The target is a ricin B lectin domain-containing protein from Rhizoctonia solani, possibly just one domain of it: MGIEPGLYNINNGNNNYAMMMYANNAENIPIVCVPNPNGQTQFTVEESGKGTNRYIIKSDVFKYNVGAAPDNLQKQDYPFTSLEEFEWSIEPAGTDLYKIHIPNMDAYWFLPDGPSETRILIQGAQGRPAEIWKMVKVDTKKSKSYRTHGGKIYLR

The starting design is an 87-residue minibinder: GITLEELKKRAKKNLSQERRYAKRAGVDSDAVDDLYKKLRREIDNIEYEGDDDDDDDNEALLNFVNRLIAKKFSELADEYEKEKARQ

Folding the sequences together gives this model.
Amino acid sequence: MGIEPGLYNINNGNNNYAMMMYANNAENIPIVCVPNPNGQTQFTVEESGKGTNRYIIKSDVFKYNVGAAPDNLQKQDYPFTSLEEFEWSIEPAGTDLYKIHIPNMDAYWFLPDGPSETRILIQGAQGRPAEIWKMVKVDTKKSKSYRTHGGKIYLR
Amino acid sequence: GITLEELKKRAKKNLSQERRYAKRAGVDSDAVDDLYKKLRREIDNIEYEGDDDDDDDNEALLNFVNRLIAKKFSELADEYEKEKARQ
């Protein structure tokens, strides 16, 4: 079955996590990978309701979705920030492992070798390990409370 | 799990990274630094209510704090862009 809806860090191999670059009221900012999870690496994955294994990927923090330009892949061969919802296929590829692609297209997320903040690319499948993404559930459940008023923060 | 002290250390490291990202994106540097100082104090002042000191819960707290940091800088950037548009 497909991925359970929820909040995820999207990991590619050792120390590579998809991150929404600071969006400062701008669309079309490429999604990159960084070595450590942080607040910008947390993505909400929810079902689109339009087909099997079809999802919307969005930032829980920013007002942006992860989108793509299927009709312009020669120039925009990367996922990017978008104010519009974009439907992705997220298909199982093993335990907690998935391939992420534009529905009905040979257009898969792939992370090339590179430094921190290397852009995620969208390419035809070639059976490469860097086409496989581990969806790591973000732990948000906490039973205790604390506050910042008087030095404590409430968690929910 | 991680300790509360390790949580604070990691959260402040992430806070410094978010500060740099916001400045690189062009957000007003003084406003970024003011928010940084405020959030740094809030992180330093995190305490548990009562005697519940379970290291296993601190991973979830760190995730929440990191989201809060990112959200605050995003809100600052939005305010800055709105102010620029009026000028």

Binder helix 1 lies against target M19, Y22, N38 and Q40. A binder loop follows the positively charged target stretch from K144 to R147, while helix 3 reaches from target V138 and D139 across V61 and F62 to N24. Every structure and binding effect here is a computational prediction, not a measurement. Each design is compared with the parent sequence, the best so far.

## Design 1: K38E

Problem: How does K38E change affinity for the target?

Solution: It probably raises it. In binder helix 2, K38 has no steady partner, whereas E38 rests against target K152. Binder L39 also gains target K152 and I153. Removing a positive charge beside a lysine plausibly lets the helix settle. The edit is carried forward.

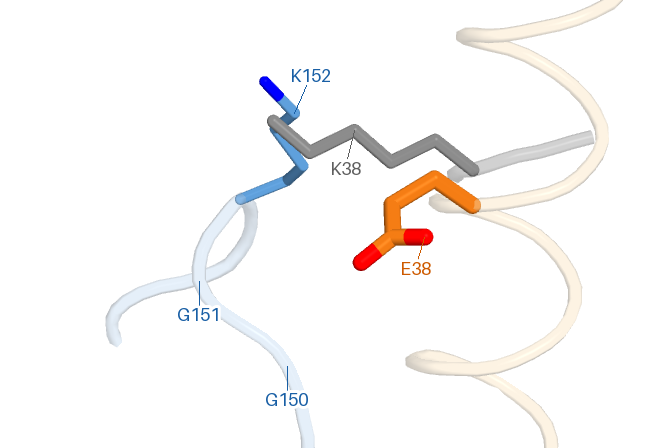
K38E near target G150, G151 and K152, with the old side chain gray, the new one orange and target residues blue. Only one of the repeated predictions is pictured each time, with dashes for its possible hydrogen bonds; only those that persist from model to model count as bonds in the text.

## Design 2: L39Y/N58K/E81D

Problem: If we make L39Y/N58K/E81D, do we lose affinity?

Solution: Yes, predicted affinity falls sharply. Binder Y39 keeps target I153 but loses K152, and binder K58 drops the asparagine's hydrogen bond to target Y146. Binder D81 still touches target N24 and N25, making the other two edits likelier causes. The parent sequence stays.

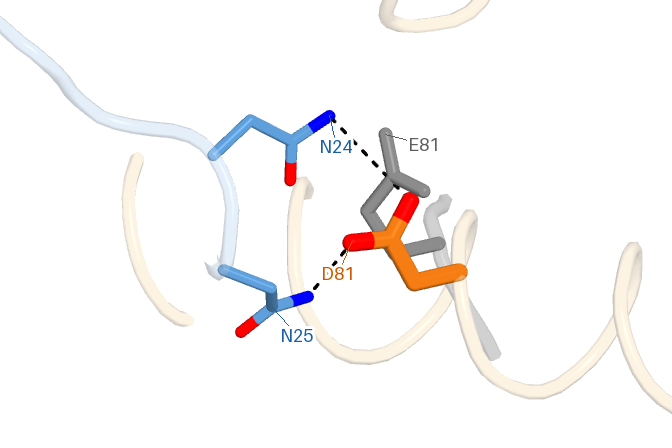
E81D beside target N24 and N25.

## Design 3: A25T/D52Y/F73V

Problem: So if I introduce A25T/D52Y/F73V, does binding go down?

Solution: Yes, modelled binding drops steeply. Binder T25 keeps alanine's contacts and Y52 finds target R156, but binder V73 loses target Y22. The binder shifts, pulling its E38 and L39 off target K152. No edit is kept.

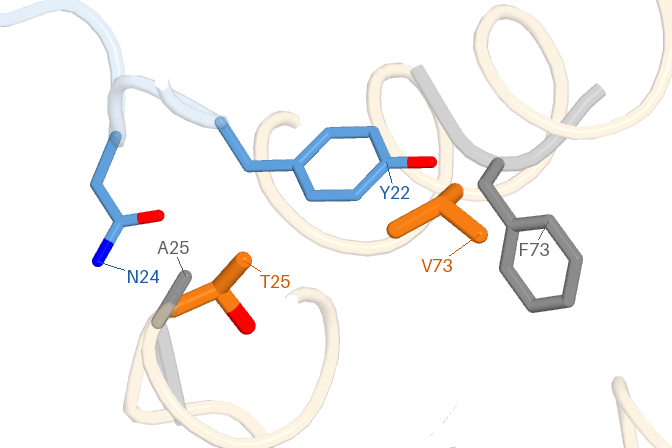
A25T and F73V near target Y22 and N24.

## Design 4: L61F/K72Q/F73T

Problem: How does L61F/K72Q/F73T change affinity?

Solution: It probably leaves it about the same. Binder F61 holds target Y146 but loses K142, and binder Q72 loses target K152. Binder T73 still touches target Y22, suggesting that position 73 can do without a ring. The parent sequence stands.

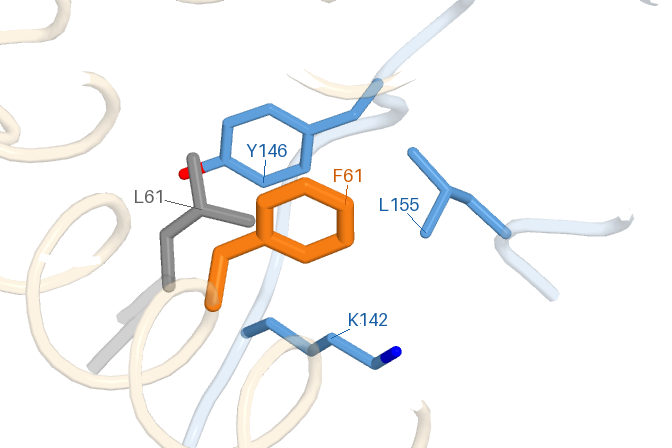
L61F with target K142, Y146 and L155.

## Design 5: E42R/N63F/L68M

Problem: If we make E42R/N63F/L68M, do we lose affinity?

Solution: Yes, the predicted loss is large, and the edits are dropped. In the parent sequence, binder E42 hydrogen-bonds to the target backbone at G151 to I153, binder N63 to that of target D139, and binder L68 touches target I153. The edited binder cannot be placed reliably, so the cause remains open.

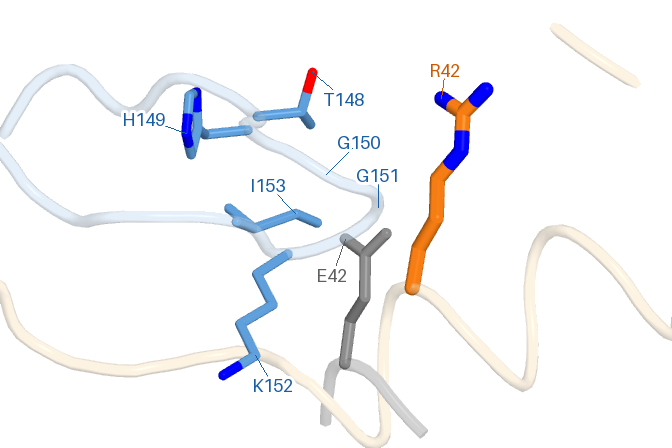
E42R beside target T148 through I153.

## Design 6: E38R/E47R/L61I

Problem: If I introduce E38R/E47R/L61I, does binding go down?

Solution: Yes, computed binding drops. Binder R38 loses target K152, and binder R47 gives up a salt bridge and backbone hydrogen bond with target R147. Binder I61 moves to target L155 as the whole binder shifts. Repulsion between positive charges is a plausible cause, and the parent sequence stays.

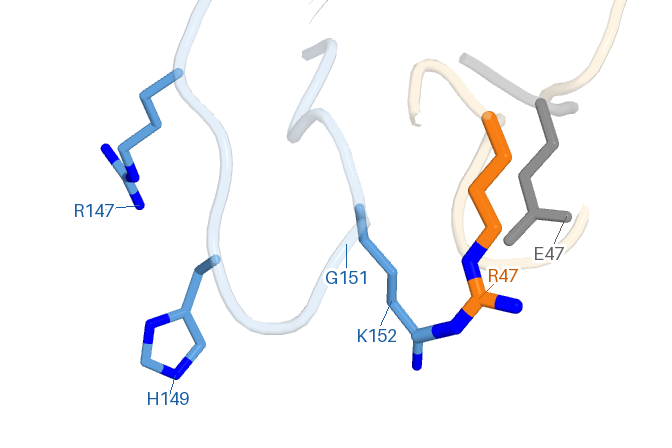
E47R near target R147, H149 and K152.

## Design 7: E18M/A60E/F73V

Problem: What does E18M/A60E/F73V do to affinity?

Solution: It probably lowers it greatly. Binder M18 loses a hydrogen bond to target Y22, and binder V73 no longer reaches that ring. Binder E60 puts a negative charge close to target D139. Any of these could contribute, and none is kept.

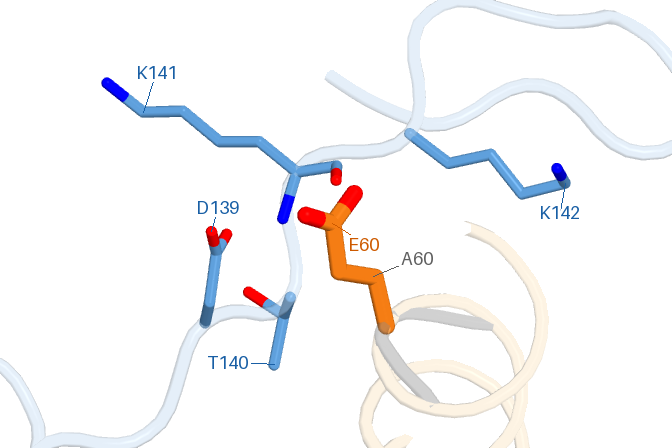
A60E beside target D139 through K142.

## Design 8: A22R

Problem: If we make A22R, do we lose affinity?

Solution: Yes, predicted affinity falls. Arginine touches target Y22 as alanine does, but binder A25 loses that ring and binder E18 loses target Q40. The long, charged side chain may unsettle its neighbours in helix 1. The edit is dropped.

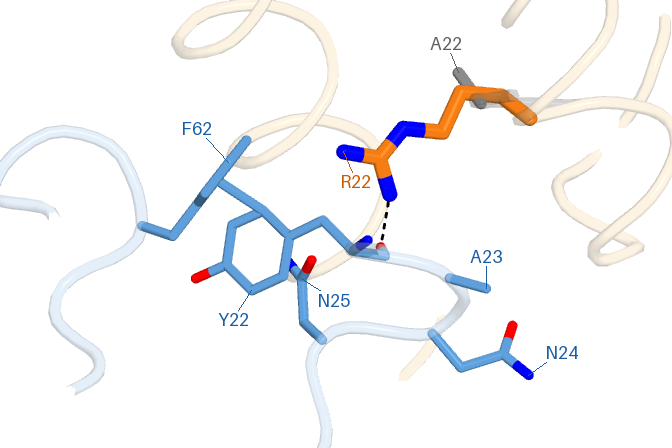
A22R near target Y22, N24 and F62.

## Design 9: A25E/E38D/D78Y

Problem: So if I introduce A25E/E38D/D78Y, does binding go down?

Solution: No, modelled binding holds roughly steady. Binder E25 loses a backbone hydrogen bond to target N24, while binder Y78 gains target N25. Binder D38 loses target K152, hinting that avoiding positive charge here matters more than the contact itself. The parent sequence stays.

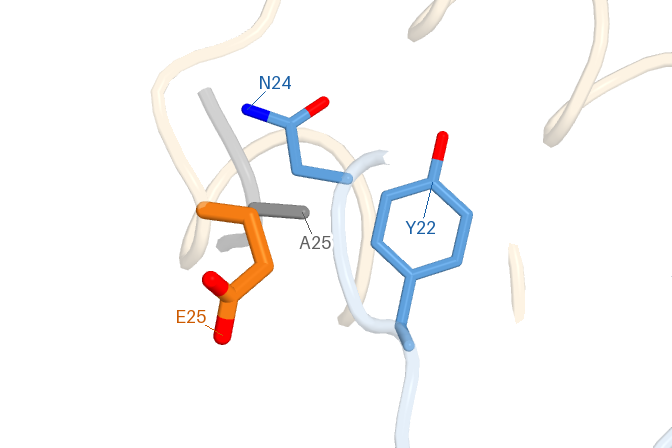
A25E with target Y22 and N24.

## Design 10: E18Y/R67K/S74A

Problem: How does E18Y/R67K/S74A change affinity?

Solution: It probably lowers it severely. All three replaced residues make hydrogen bonds, to target Y22, Q42 and the V61 backbone respectively. Losing them together may be costly, but there is no dependable model of the new complex to check. Nothing is carried forward.

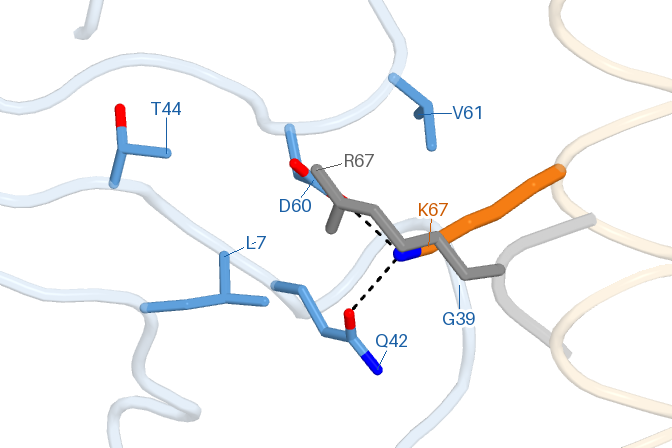
R67K among target L7, Q42, D60 and V61.

## Design 11: K13R/Y21W/S74L

Problem: If we make K13R/Y21W/S74L, do we lose affinity?

Solution: No, we are predicted to gain it. Binder R13 settles against target N36, which lysine only grazes. Binder W21 keeps target M19 and adds a hydrogen bond to target E117, as its ring NH allows. Binder L74 gives up a hydrogen bond but offers target F62 a greasier partner. The three share the credit and enter the parent sequence.

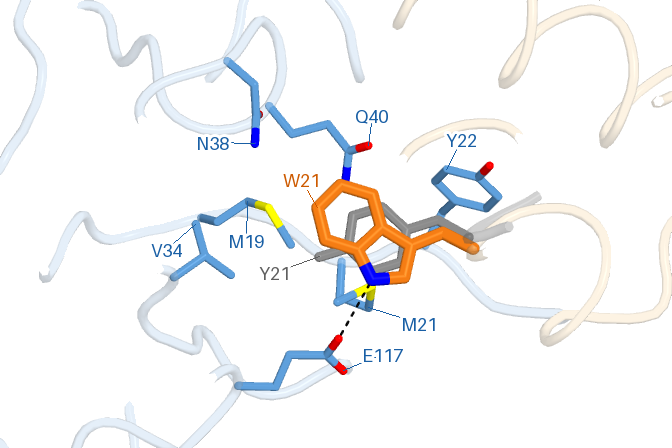
Y21W among target M19, Y22, Q40 and E117.

## Design 12: D57E

Problem: If I introduce D57E, does binding go down?

Solution: No, it is expected to stay about level. Either acid in this binder loop hydrogen-bonds to target S143, and the longer one moves a backbone bond from target S143 to K144. That looks like an even trade, and the parent sequence keeps D57.

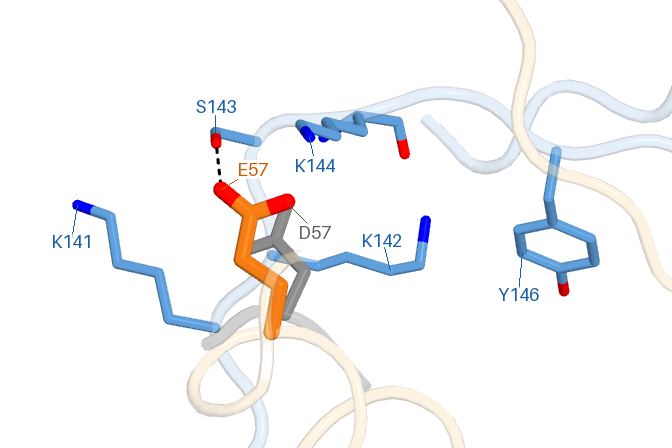
D57E beside target S143 and K144.

## Design 13: E81S

Problem: How does E81S change affinity?

Solution: Probably very little. Near the end of binder helix 3, both glutamate and serine only brush target N24, so little seems to depend on this side chain. The edit is not kept.

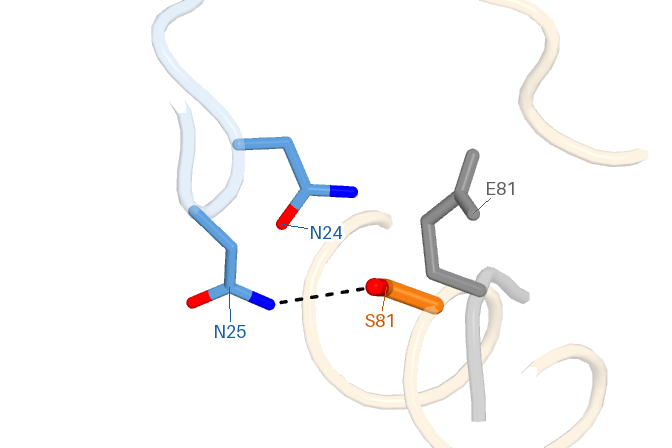
E81S near target N24 and N25.

## Design 14: N14Y/I46D/N63H

Problem: If we make N14Y/I46D/N63H, do we lose affinity?

Solution: Yes, computed affinity falls a long way. Binder D46 loses isoleucine's hydrophobic contact with target L155, a poor partner for a charge. Binder H63 loses hydrogen bonds to target Q42 and D139, and binder Y14 moves its hydrogen bond from target P37 to G39. The binder shifts, and the parent sequence stays.

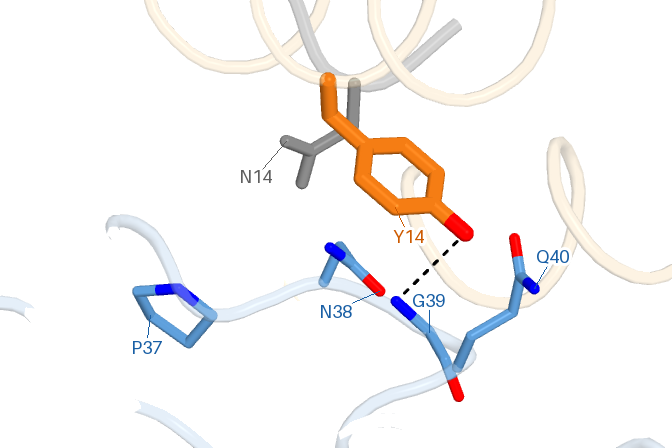
N14Y beside target P37 through Q40.

## Design 15: A22F/E49D/L61A

Problem: So if I introduce A22F/E49D/L61A, does binding go down?

Solution: No, predicted binding goes up. Binder F22 offers target Y22 a ring in place of a methyl group. Binder D49 keeps its backbone pairing with target S145 and adds a salt bridge to R147, while binder A61 touches target K142 as well as Y146. Aromatic packing and charge pairing may both help. All three edits are carried forward.

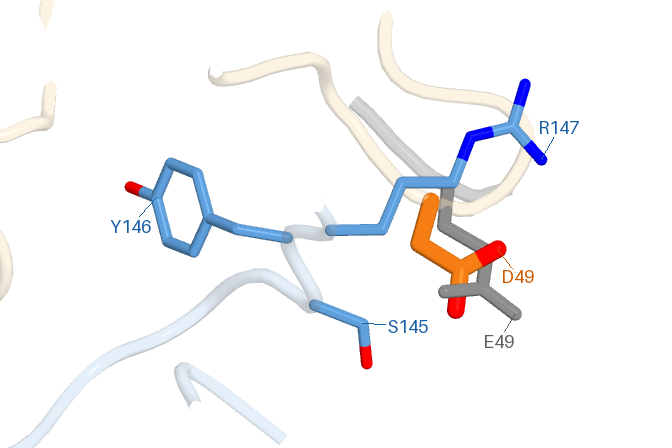
E49D with target S145, Y146 and R147.

## Design 16: L35E/I43K/N58I

Problem: What does L35E/I43K/N58I do to affinity?

Solution: It probably lowers it sharply. Binder E35 loses target K152, binder K43 finds no steady partner, and nonpolar binder I58 loses the hydrogen bond to target Y146. The binder shifts, and even its W21 leaves target M19. The edits are dropped.

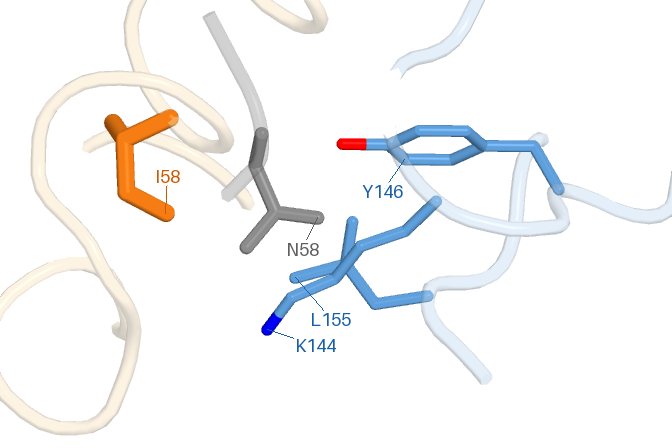
N58I near target K144, Y146 and L155.

## Design 17: E42K

Problem: If we make E42K, do we lose affinity?

Solution: No, predicted affinity is roughly kept. Binder K42 retains a backbone hydrogen bond to target T148 but sheds glutamate's contacts with target H149, G150, K152 and I153. The contacts do not explain why this costs so little. The parent sequence stays.

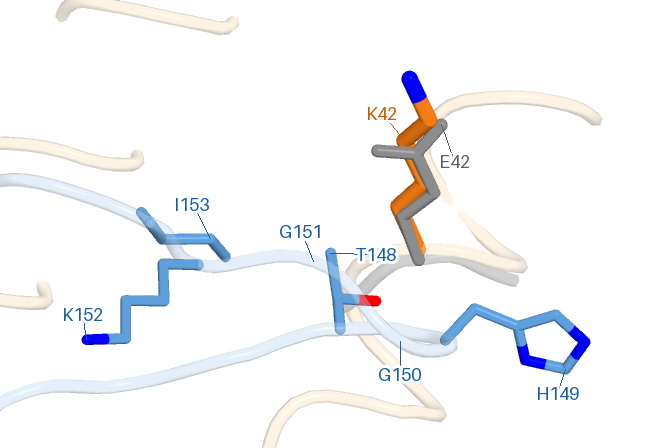
E42K beside target T148 through I153.

## What this target wants

The best design carries K13R/Y21W/A22F/K38E/E49D/L61A/S74L and is predicted to bind far better than the start, with a confidently modelled interface: GITLEELKKRAKRNLSQERRWFKRAGVDSDAVDDLYKELRREIDNIEYDGDDDDDDDNEAALNFVNRLIAKKFLELADEYEKEKARQ

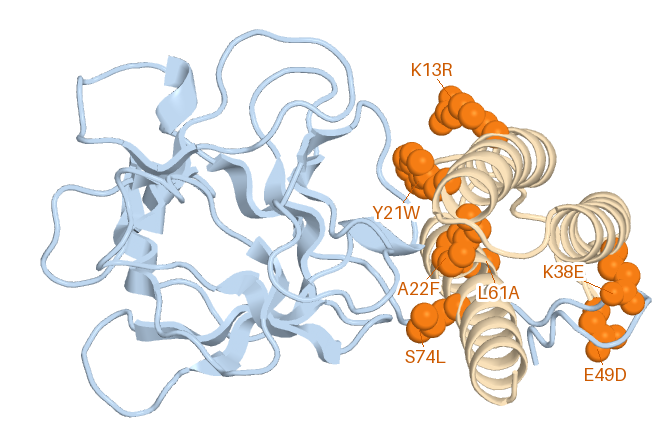
The final complex, with the target pale blue, the binder pale orange and side chains that differ from the start as orange spheres.

Around target M19, Y22 and F62, the predictions favor aromatic and hydrophobic partners: binder W21, F22 and L74, with W21 also bonding to target E117 and binder R13 resting on target N36. Each arrives alongside other edits, so their separate worth is uncertain. Arginine at binder position 22 is disfavored on its own.

Along target K144 to L155, they favor acids at binder positions 38, 47 and 49, with hydrophobic side chains at 35, 39 and 46. Only K38E is isolated as a gain, and the tolerated E42K shows that the charge preference depends on position.

They also favor keeping the binder's hydrogen-bonding N58 and N63, since every design replacing either fares far worse, though always with other edits present. On similarly shared evidence, keep binder E18 and R67, and avoid arginine at 38 or 47, valine at 73, and an acid at 60 facing target D139. Binder positions 57 and 81 appear more forgiving.